Biochemist: The target is a DUF427 domain-containing protein from Flavobacteriaceae.

Target sequence: MKYRASWNGEILAESSEIKEIEGNKYFPQNSLNKQFFKETETHTTCSWKGKASYFNIDVAGKTNKMAAWYYPNPTPLAKEIKDYVAFWKGVEITEEG

Starting minibinder: GQNGQNPPPPSLPLPLRELRREMRAFFKTARRLLREVGGEERAELMQQYREMRKEFRRQRKEALRRERQ

Predicted complex (target, then binder):
Amino acid sequence: MKYRASWNGEILAESSEIKEIEGNKYFPQNSLNKQFFKETETHTTCSWKGKASYFNIDVAGKTNKMAAWYYPNPTPLAKEIKDYVAFWKGVEITEEG
Amino acid sequence: GQNGQNPPPPSLPLPLRELRREMRAFFKTARRLLREVGGEERAELMQQYREMRKEFRRQRKEALRRERQ
Repeated sequence: MKYRASWNGEILAESSEIKEIEGNKYFPQNSLNKQFFKETETHTTCSWKGKASYFNIDVAGKTNKMAAWYYPNPTPLAKEIKDYVAFWKGVEITEEG
Repeated sequence: GQNGQNPPPPSLPLPLRELRREMRAFFKTARRLLREVGGEERAELMQQYREMRKEFRRQRKEALRRERQ
């Protein structure tokens, strides 16, 4: 099943290699349209997945702060989603096909 | 079109509802992986599993305390 992440009229990511945990679709890094993603210094700690890093999403002069997250150094149980990116804050996830 | 919810990233401390969701996801993931691996890799996952069970018990107690105020 192919999934697409979209915001403010642009496709942020699209892939059939999605990992799903807790209903969140995690996209591989190589599926991102990286021009829209800006690294931040913001981090949070998940109870079992590890320390999350965040991107801001910039599209057409608008910024969706902290709208994407990933785990660069996950715990062993979360290794399968290492560096995979999930979205929230109004980023739309749609099924394609 | 939007197909379901976009849950927020986990943040700590978690409210009881979100904590229960995290626990369910953790146990489901752990059961799947522990069935799929063996040997040293399984031992490593088992160690994390045991540690996280203890941590979830602590967080659940704290969340229940906050809910009672």

Structural biologist: All structures and binding changes here are computed predictions, not laboratory measurements.

Biochemist: The first trial pairs Pro10Ile, in the binder's leading loop, with Glu22Lys, in helix 1. Pro10 has no steady contact, while Glu22 hydrogen-bonds to target Trp48 and forms a salt bridge with target Lys49. Is predicted binding tighter, looser, or the same?

Structural biologist: Looser, and the model cannot place the binder reliably. A lysine might repel target Lys49, but either mutation could be responsible. The starting design remains the running best.

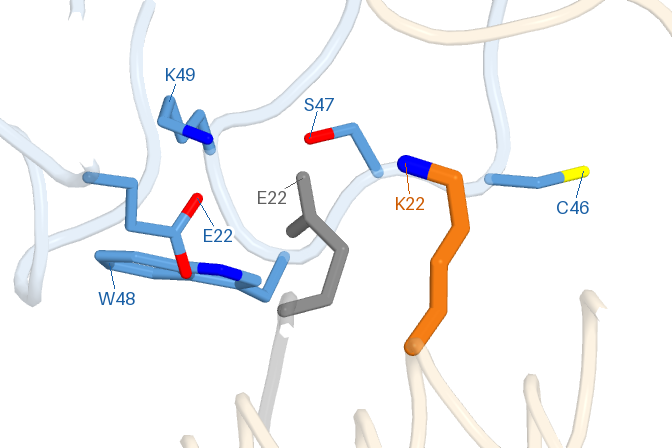
Glu22Lys near target Ser47, Trp48 and Lys49, with the old side chain gray, the new one orange and target residues blue. Dashes in these pictures mark polar contacts in a single prediction; the text goes by what most predictions agree on, which may be fewer bonds.

Biochemist: Leu45Phe and Phe56Tyr both lie in helix 2. Leu45 rests against target Pro76 and Leu77, and Phe56 against target Trp48. True or false: predicted binding changes very little.

Structural biologist: True. Phe45 keeps both contacts and reaches target Lys79, while Tyr56 trades Trp48 packing for a hydrogen bond to target Ser47. Gains and losses may cancel, and neither mutation is kept.

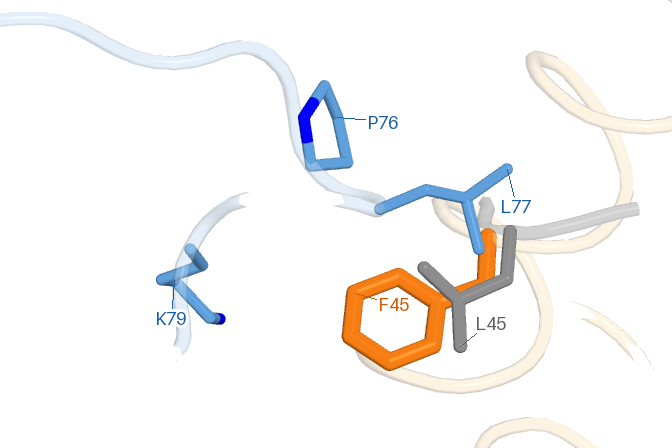
Leu45Phe beside target Pro76, Leu77 and Lys79.

Biochemist: Leu45Gln puts a polar side chain against that same proline and leucine. Does predicted binding go up, down, or stay flat?

Structural biologist: Up, giving a new running best. Gln45 preserves the packing and hydrogen-bonds to the backbone of target Pro76, so the site seems to suit a side chain that does both. Elsewhere, binder Ser11 gains a backbone bond with target Thr45, and binder Glu22 loses its two bonds.

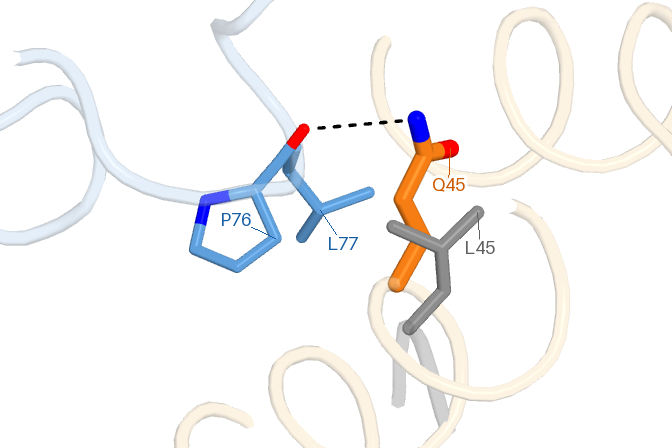
Leu45Gln beside target Pro76 and Leu77.

Biochemist: Binder Glu22 now sits near the target's own Glu22, a like charge. What is the predicted verdict on Glu22Gln: tighter, looser, or the same?

Structural biologist: Looser, so it is dropped. Gln22 only grazes target Ser47, and binder Leu33 loses contact with target Ile21 and Trp48. Removing the repulsion apparently isn't enough in this background.

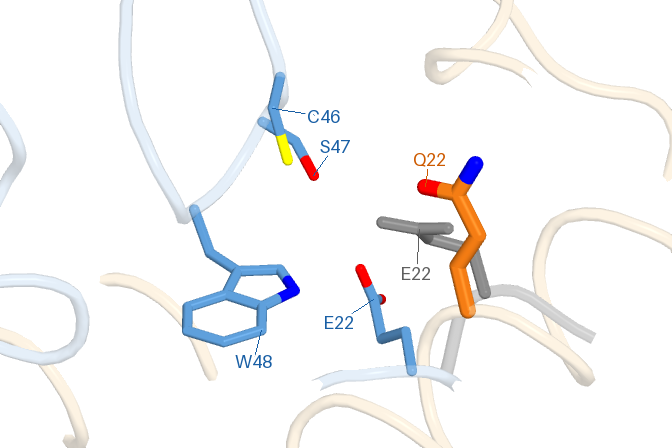
Glu22Gln near target Glu22, Ser47 and Trp48.

Biochemist: Gln5, in the leading loop, lies against target Asn24 and Ile93. True or false: Gln5Pro leaves predicted binding nearly unchanged.

Structural biologist: False; it deteriorates sharply, with no dependable pose. Proline removes the long side chain and restricts the backbone, which may stop the loop from settling on the target.

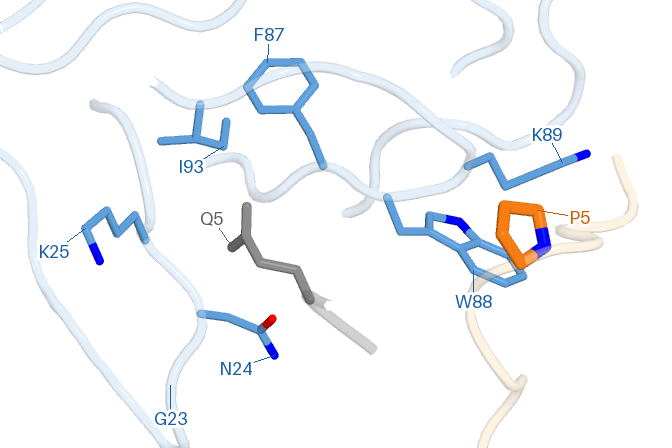
Gln5Pro, overlaid on the earlier design's pose, with target Asn24, Trp88 and Ile93.

Biochemist: Farther along that loop, Pro10 just brushes target Thr45. Up, down, or flat for Pro10Arg in the prediction?

Structural biologist: Up, and it joins Gln45 in the running best. Arg10 forms a backbone-to-backbone hydrogen bond with target Ser47, and binder Phe56 packs against target Trp48. Proline lacks a backbone NH, so freeing the main chain may matter more than adding charge. Isoleucine also has that NH, but its trial was confounded by Glu22Lys.

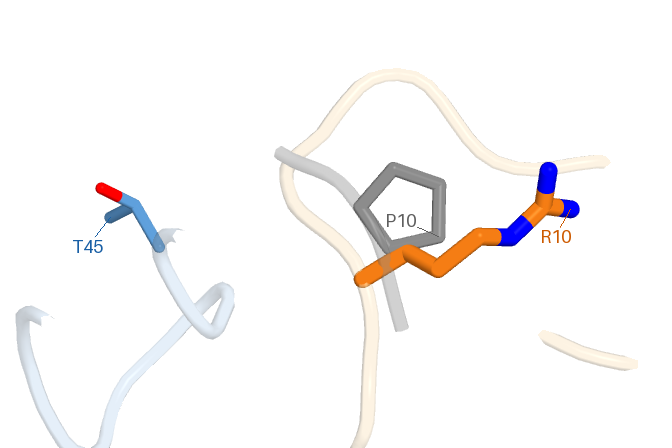
Pro10Arg near target Thr45.

Biochemist: Take Pro8Phe with Arg24His. Pro8 nestles among target Tyr54, Trp69 and Trp88, and Arg24, in helix 1, forms a salt bridge with target Glu22. Is the pair predicted to bind tighter, looser, or the same?

Structural biologist: Far looser, so both are discarded. The binder shifts, Phe8 exchanges Trp69 for target Thr44 and Met66, and His24 has no steady partner. Compact proline probably fits the aromatic cluster better, although the lost salt bridge could also explain the drop.

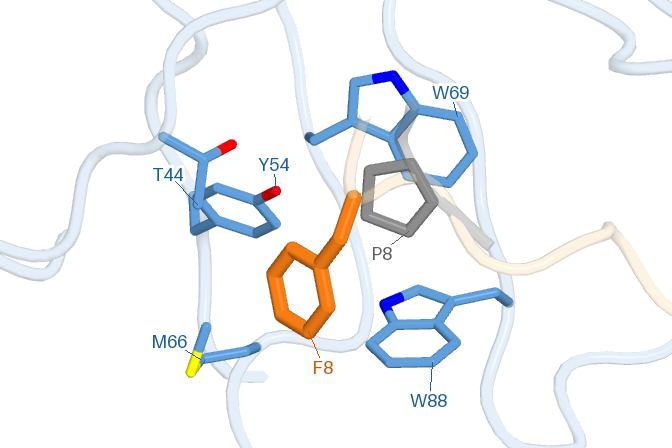
Pro8Phe among target Thr44, Tyr54, Met66, Trp69 and Trp88.

Biochemist: Gly4, in the leading loop, makes no consistent contact. True or false: Gly4Asp has little effect on predicted binding.

Structural biologist: False; it weakens, and glycine stays. Asp4 merely skims target Gly23, while binder Gln5 leaves target Ile93 and binder Asn6 loses a hydrogen bond to target Asn24. Glycine's flexibility may help its neighbors dock.

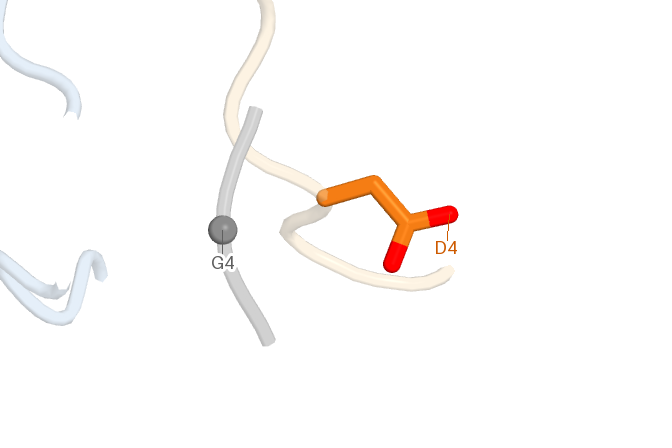
Gly4Asp, with the old binder overlaid on the new pose and no target residue close enough to draw.

Biochemist: Now combine Gln5Pro and Glu22Gln. In the running best, Gln5 contacts target Asn24 and Ile93 and bonds to the backbone of target Lys25, while binder Glu22 hydrogen-bonds to target Ser47 and Trp48. Is the prediction up, down, or flat?

Structural biologist: Far down, without a credible pose, so neither is kept. That resembles Gln5Pro alone and makes proline the likelier cause.

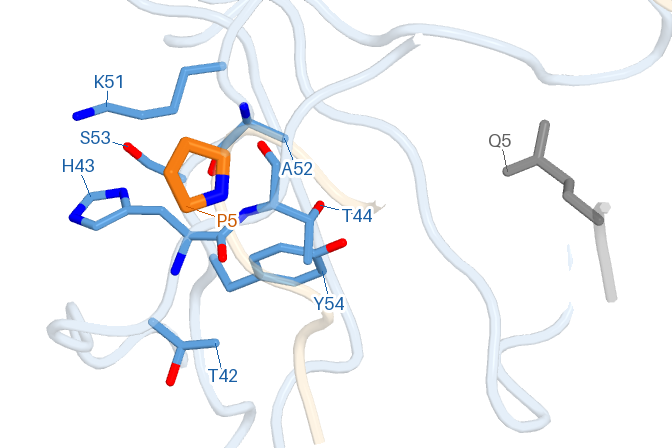
Gln5Pro, overlaid on the earlier design's pose, with target Thr42, His43, Thr44 and Tyr54.

Biochemist: Gly1Asp alters the binder's N-terminus, where glycine has no steady target contact. Tighter, looser, or the same in the model?

Structural biologist: Looser, so Gly1 stays. Asp1 finds no partner either, and the contacts don't explain the result.

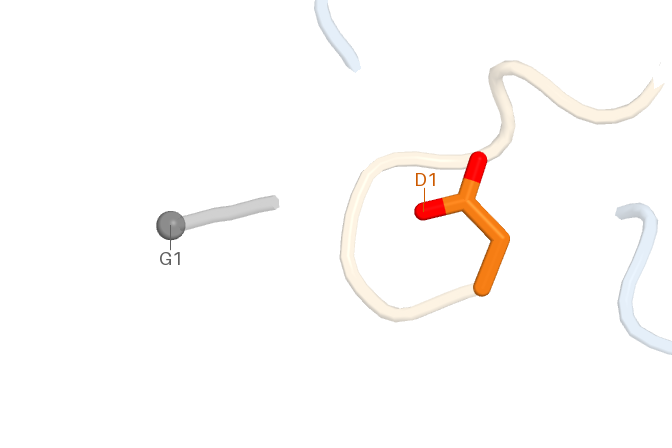
Gly1Asp, with the old binder overlaid on the new pose and no target residue within drawing range.

Biochemist: Tyr49, in helix 2, has only a glancing contact with target Leu77. True or false: Tyr49Phe hardly changes predicted binding.

Structural biologist: False; it falls steeply, and the binder's placement becomes uncertain. Tyrosine stays. Its hydroxyl might support the binder's own structure, but the target contacts offer no explanation.

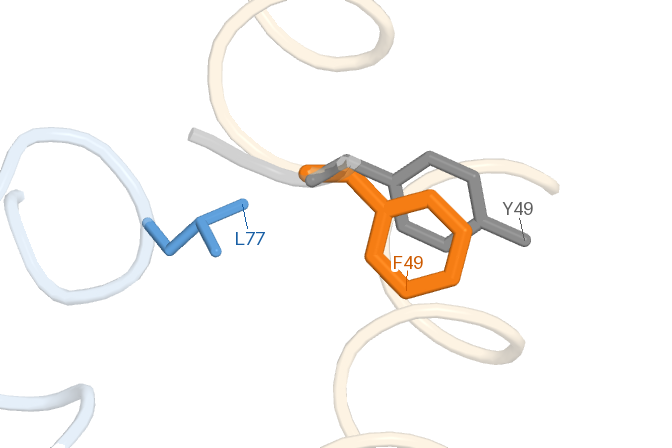
Tyr49Phe near target Leu77.

Biochemist: Gln45 packs against target Pro76 and Leu77 and bonds to the Pro76 backbone. Does Gln45Arg send predicted binding up, down, or leave it flat?

Structural biologist: Down, so glutamine remains. Arg45 keeps those interactions, but the Arg10 bond to target Ser47 and the Phe56 contact with target Trp48 disappear. The longer, charged side chain may reseat the binder, so the local hydrogen bond alone seems insufficient.

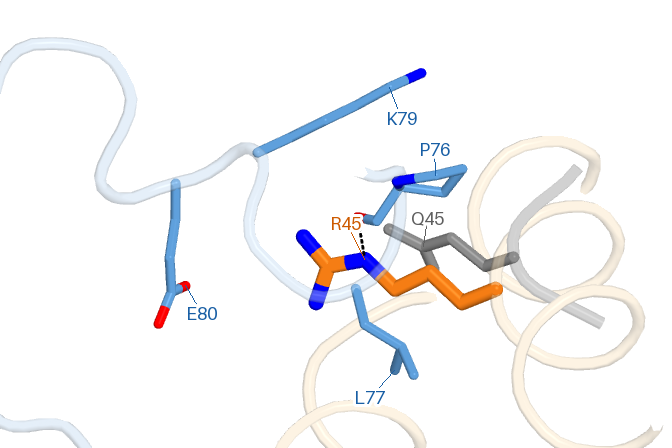
Gln45Arg beside target Pro76, Leu77, Lys79 and Glu80.

Biochemist: Consider Arg24Phe with Glu44Ala. Arg24 pairs with target Glu22, while Glu44, in helix 2, touches target Pro76 and forms a salt bridge with target Lys79. Is modelled binding tighter, looser, or the same?

Structural biologist: Much looser, and neither is carried forward. Phe24 makes no lasting contact, and Ala44 retains only Pro76. Losing two salt bridges is a plausible cause, though their shares can't be separated.

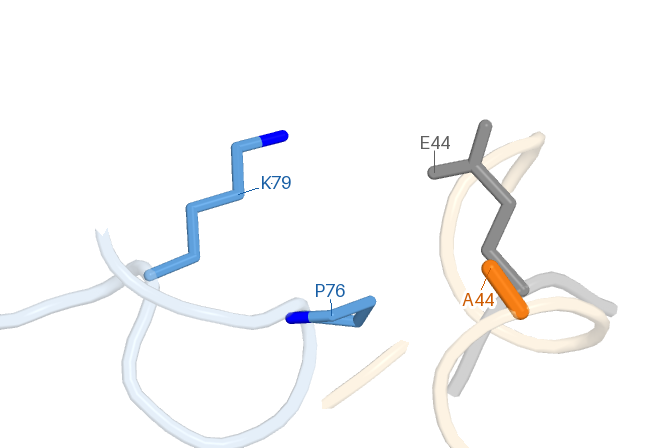
Glu44Ala beside target Pro76 and Lys79.

Biochemist: Here Glu22Gln comes with Val37Asn, in the loop between the helices. Binder Glu22 bonds to target Ser47 and Trp48, and Val37 has no steady contact. True or false: predicted binding barely moves.

Structural biologist: False; it improves, and both enter the running best. Gln22 keeps only the Ser47 bond, and Asn37 makes no steady contact, so the contacts don't explain the gain. Asparagine might suit the turn, or glutamine might help now that Arg10 is present. No trial isolates either in this background.

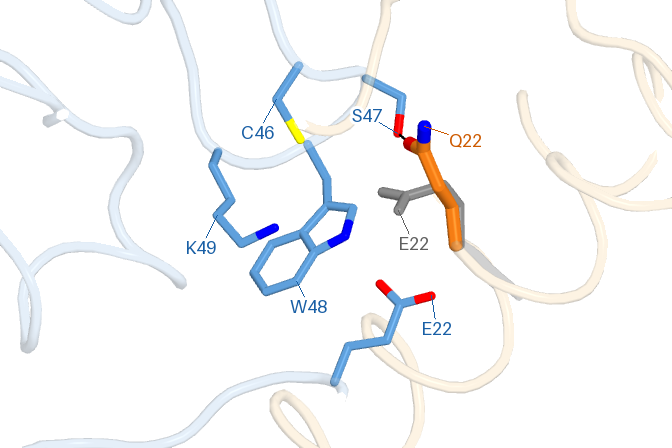
Glu22Gln near target Glu22, Ser47, Trp48 and Lys49.

Biochemist: Gln45Glu replaces the amide that bonds to target Pro76 and packs beside target Leu77. Up, down, or flat for predicted binding?

Structural biologist: Down, so Gln45 stays. Glu45 keeps the packing and gains a salt bridge with target Lys79, but loses the backbone bond. A carboxylate cannot donate a hydrogen bond to a carbonyl, and the new charge pair apparently doesn't compensate.

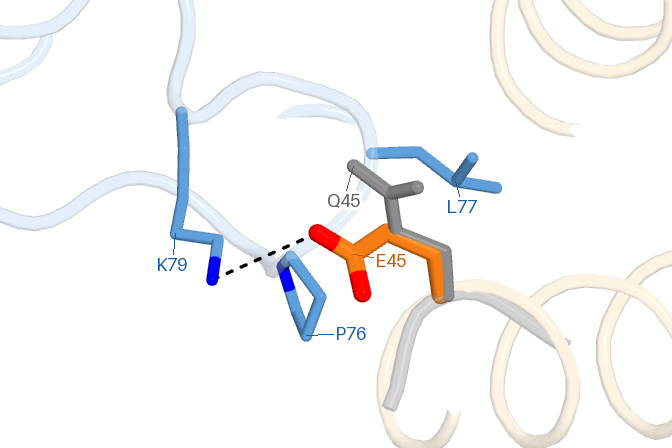
Gln45Glu beside target Pro76, Leu77 and Lys79.

Biochemist: Tyr49Val shrinks the side chain that grazes target Leu77. What does the model say: tighter, looser, or the same?

Structural biologist: Looser, and it is set aside. Val49 still brushes Leu77, but Gln45 loses its bond to target Pro76, and Phe56 leaves target Ser47 and Trp48. Tyrosine may help position helix 2 in a way neither valine nor phenylalanine reproduces.

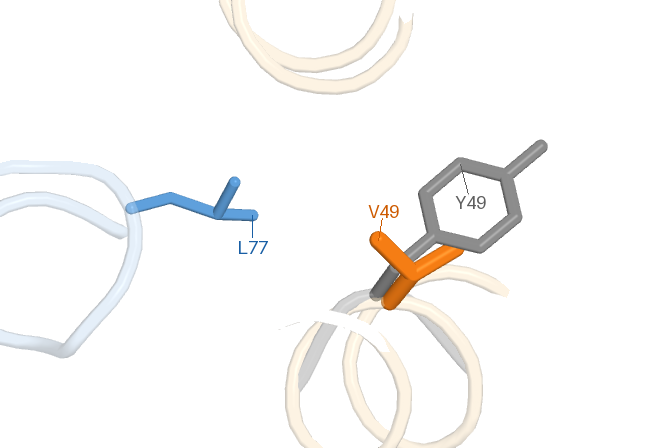
Tyr49Val near target Leu77.

Biochemist: Which design is best overall?

Structural biologist: The one carrying Pro10Arg, Glu22Gln, Val37Asn and Leu45Gln. It is predicted to bind far better than the start, with a confidently modelled interface.

Final sequence: GQNGQNPPPRSLPLPLRELRRQMRAFFKTARRLLRENGGEERAEQMQQYREMRKEFRRQRKEALRRERQ

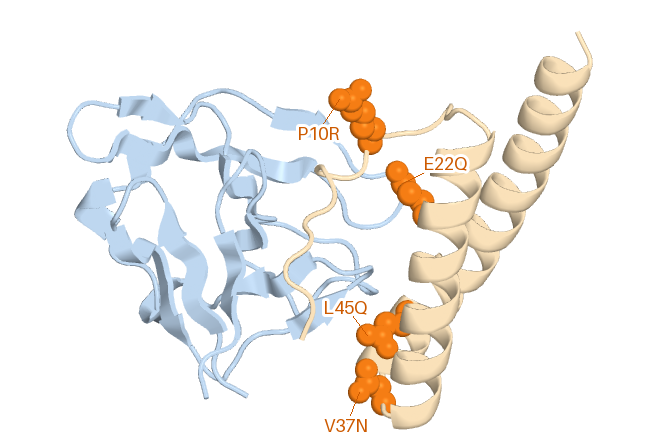
The final complex, with the target pale blue, the binder pale orange and the side chains that differ from the start as orange spheres.

Biochemist: What does this target want from a binder?

Structural biologist: The predictions favor a loop and two helices gripping together. In the loop, Gln5 lies against target Trp88 and Ile93, compact Pro8 fits among target Tyr54, Trp69 and Trp88, and the backbones of Arg10 and Ser11 bond to target Ser47 and Thr45.

On the helices, hydrophobic Phe26, Ala30, Leu33, Met52 and Phe56 cover target Trp48 and Leu77. Neutral amides supply hydrogen bonds: Gln45 and Gln48 to the target's backbone, and Gln22 to its Ser47, though Gln22 improves the prediction only alongside Asn37. Binder Arg21, Arg32 and Glu44 complement the charges of target Glu22, Glu80 and Lys79, respectively.

The predictions disfavor proline at binder position 5, either charge at 45, and replacing Gly1, Gly4 or Tyr49, despite their scant contacts. Bulk at position 8 and removing the charge at 24 or 44 also look risky, though that evidence comes only from paired mutations.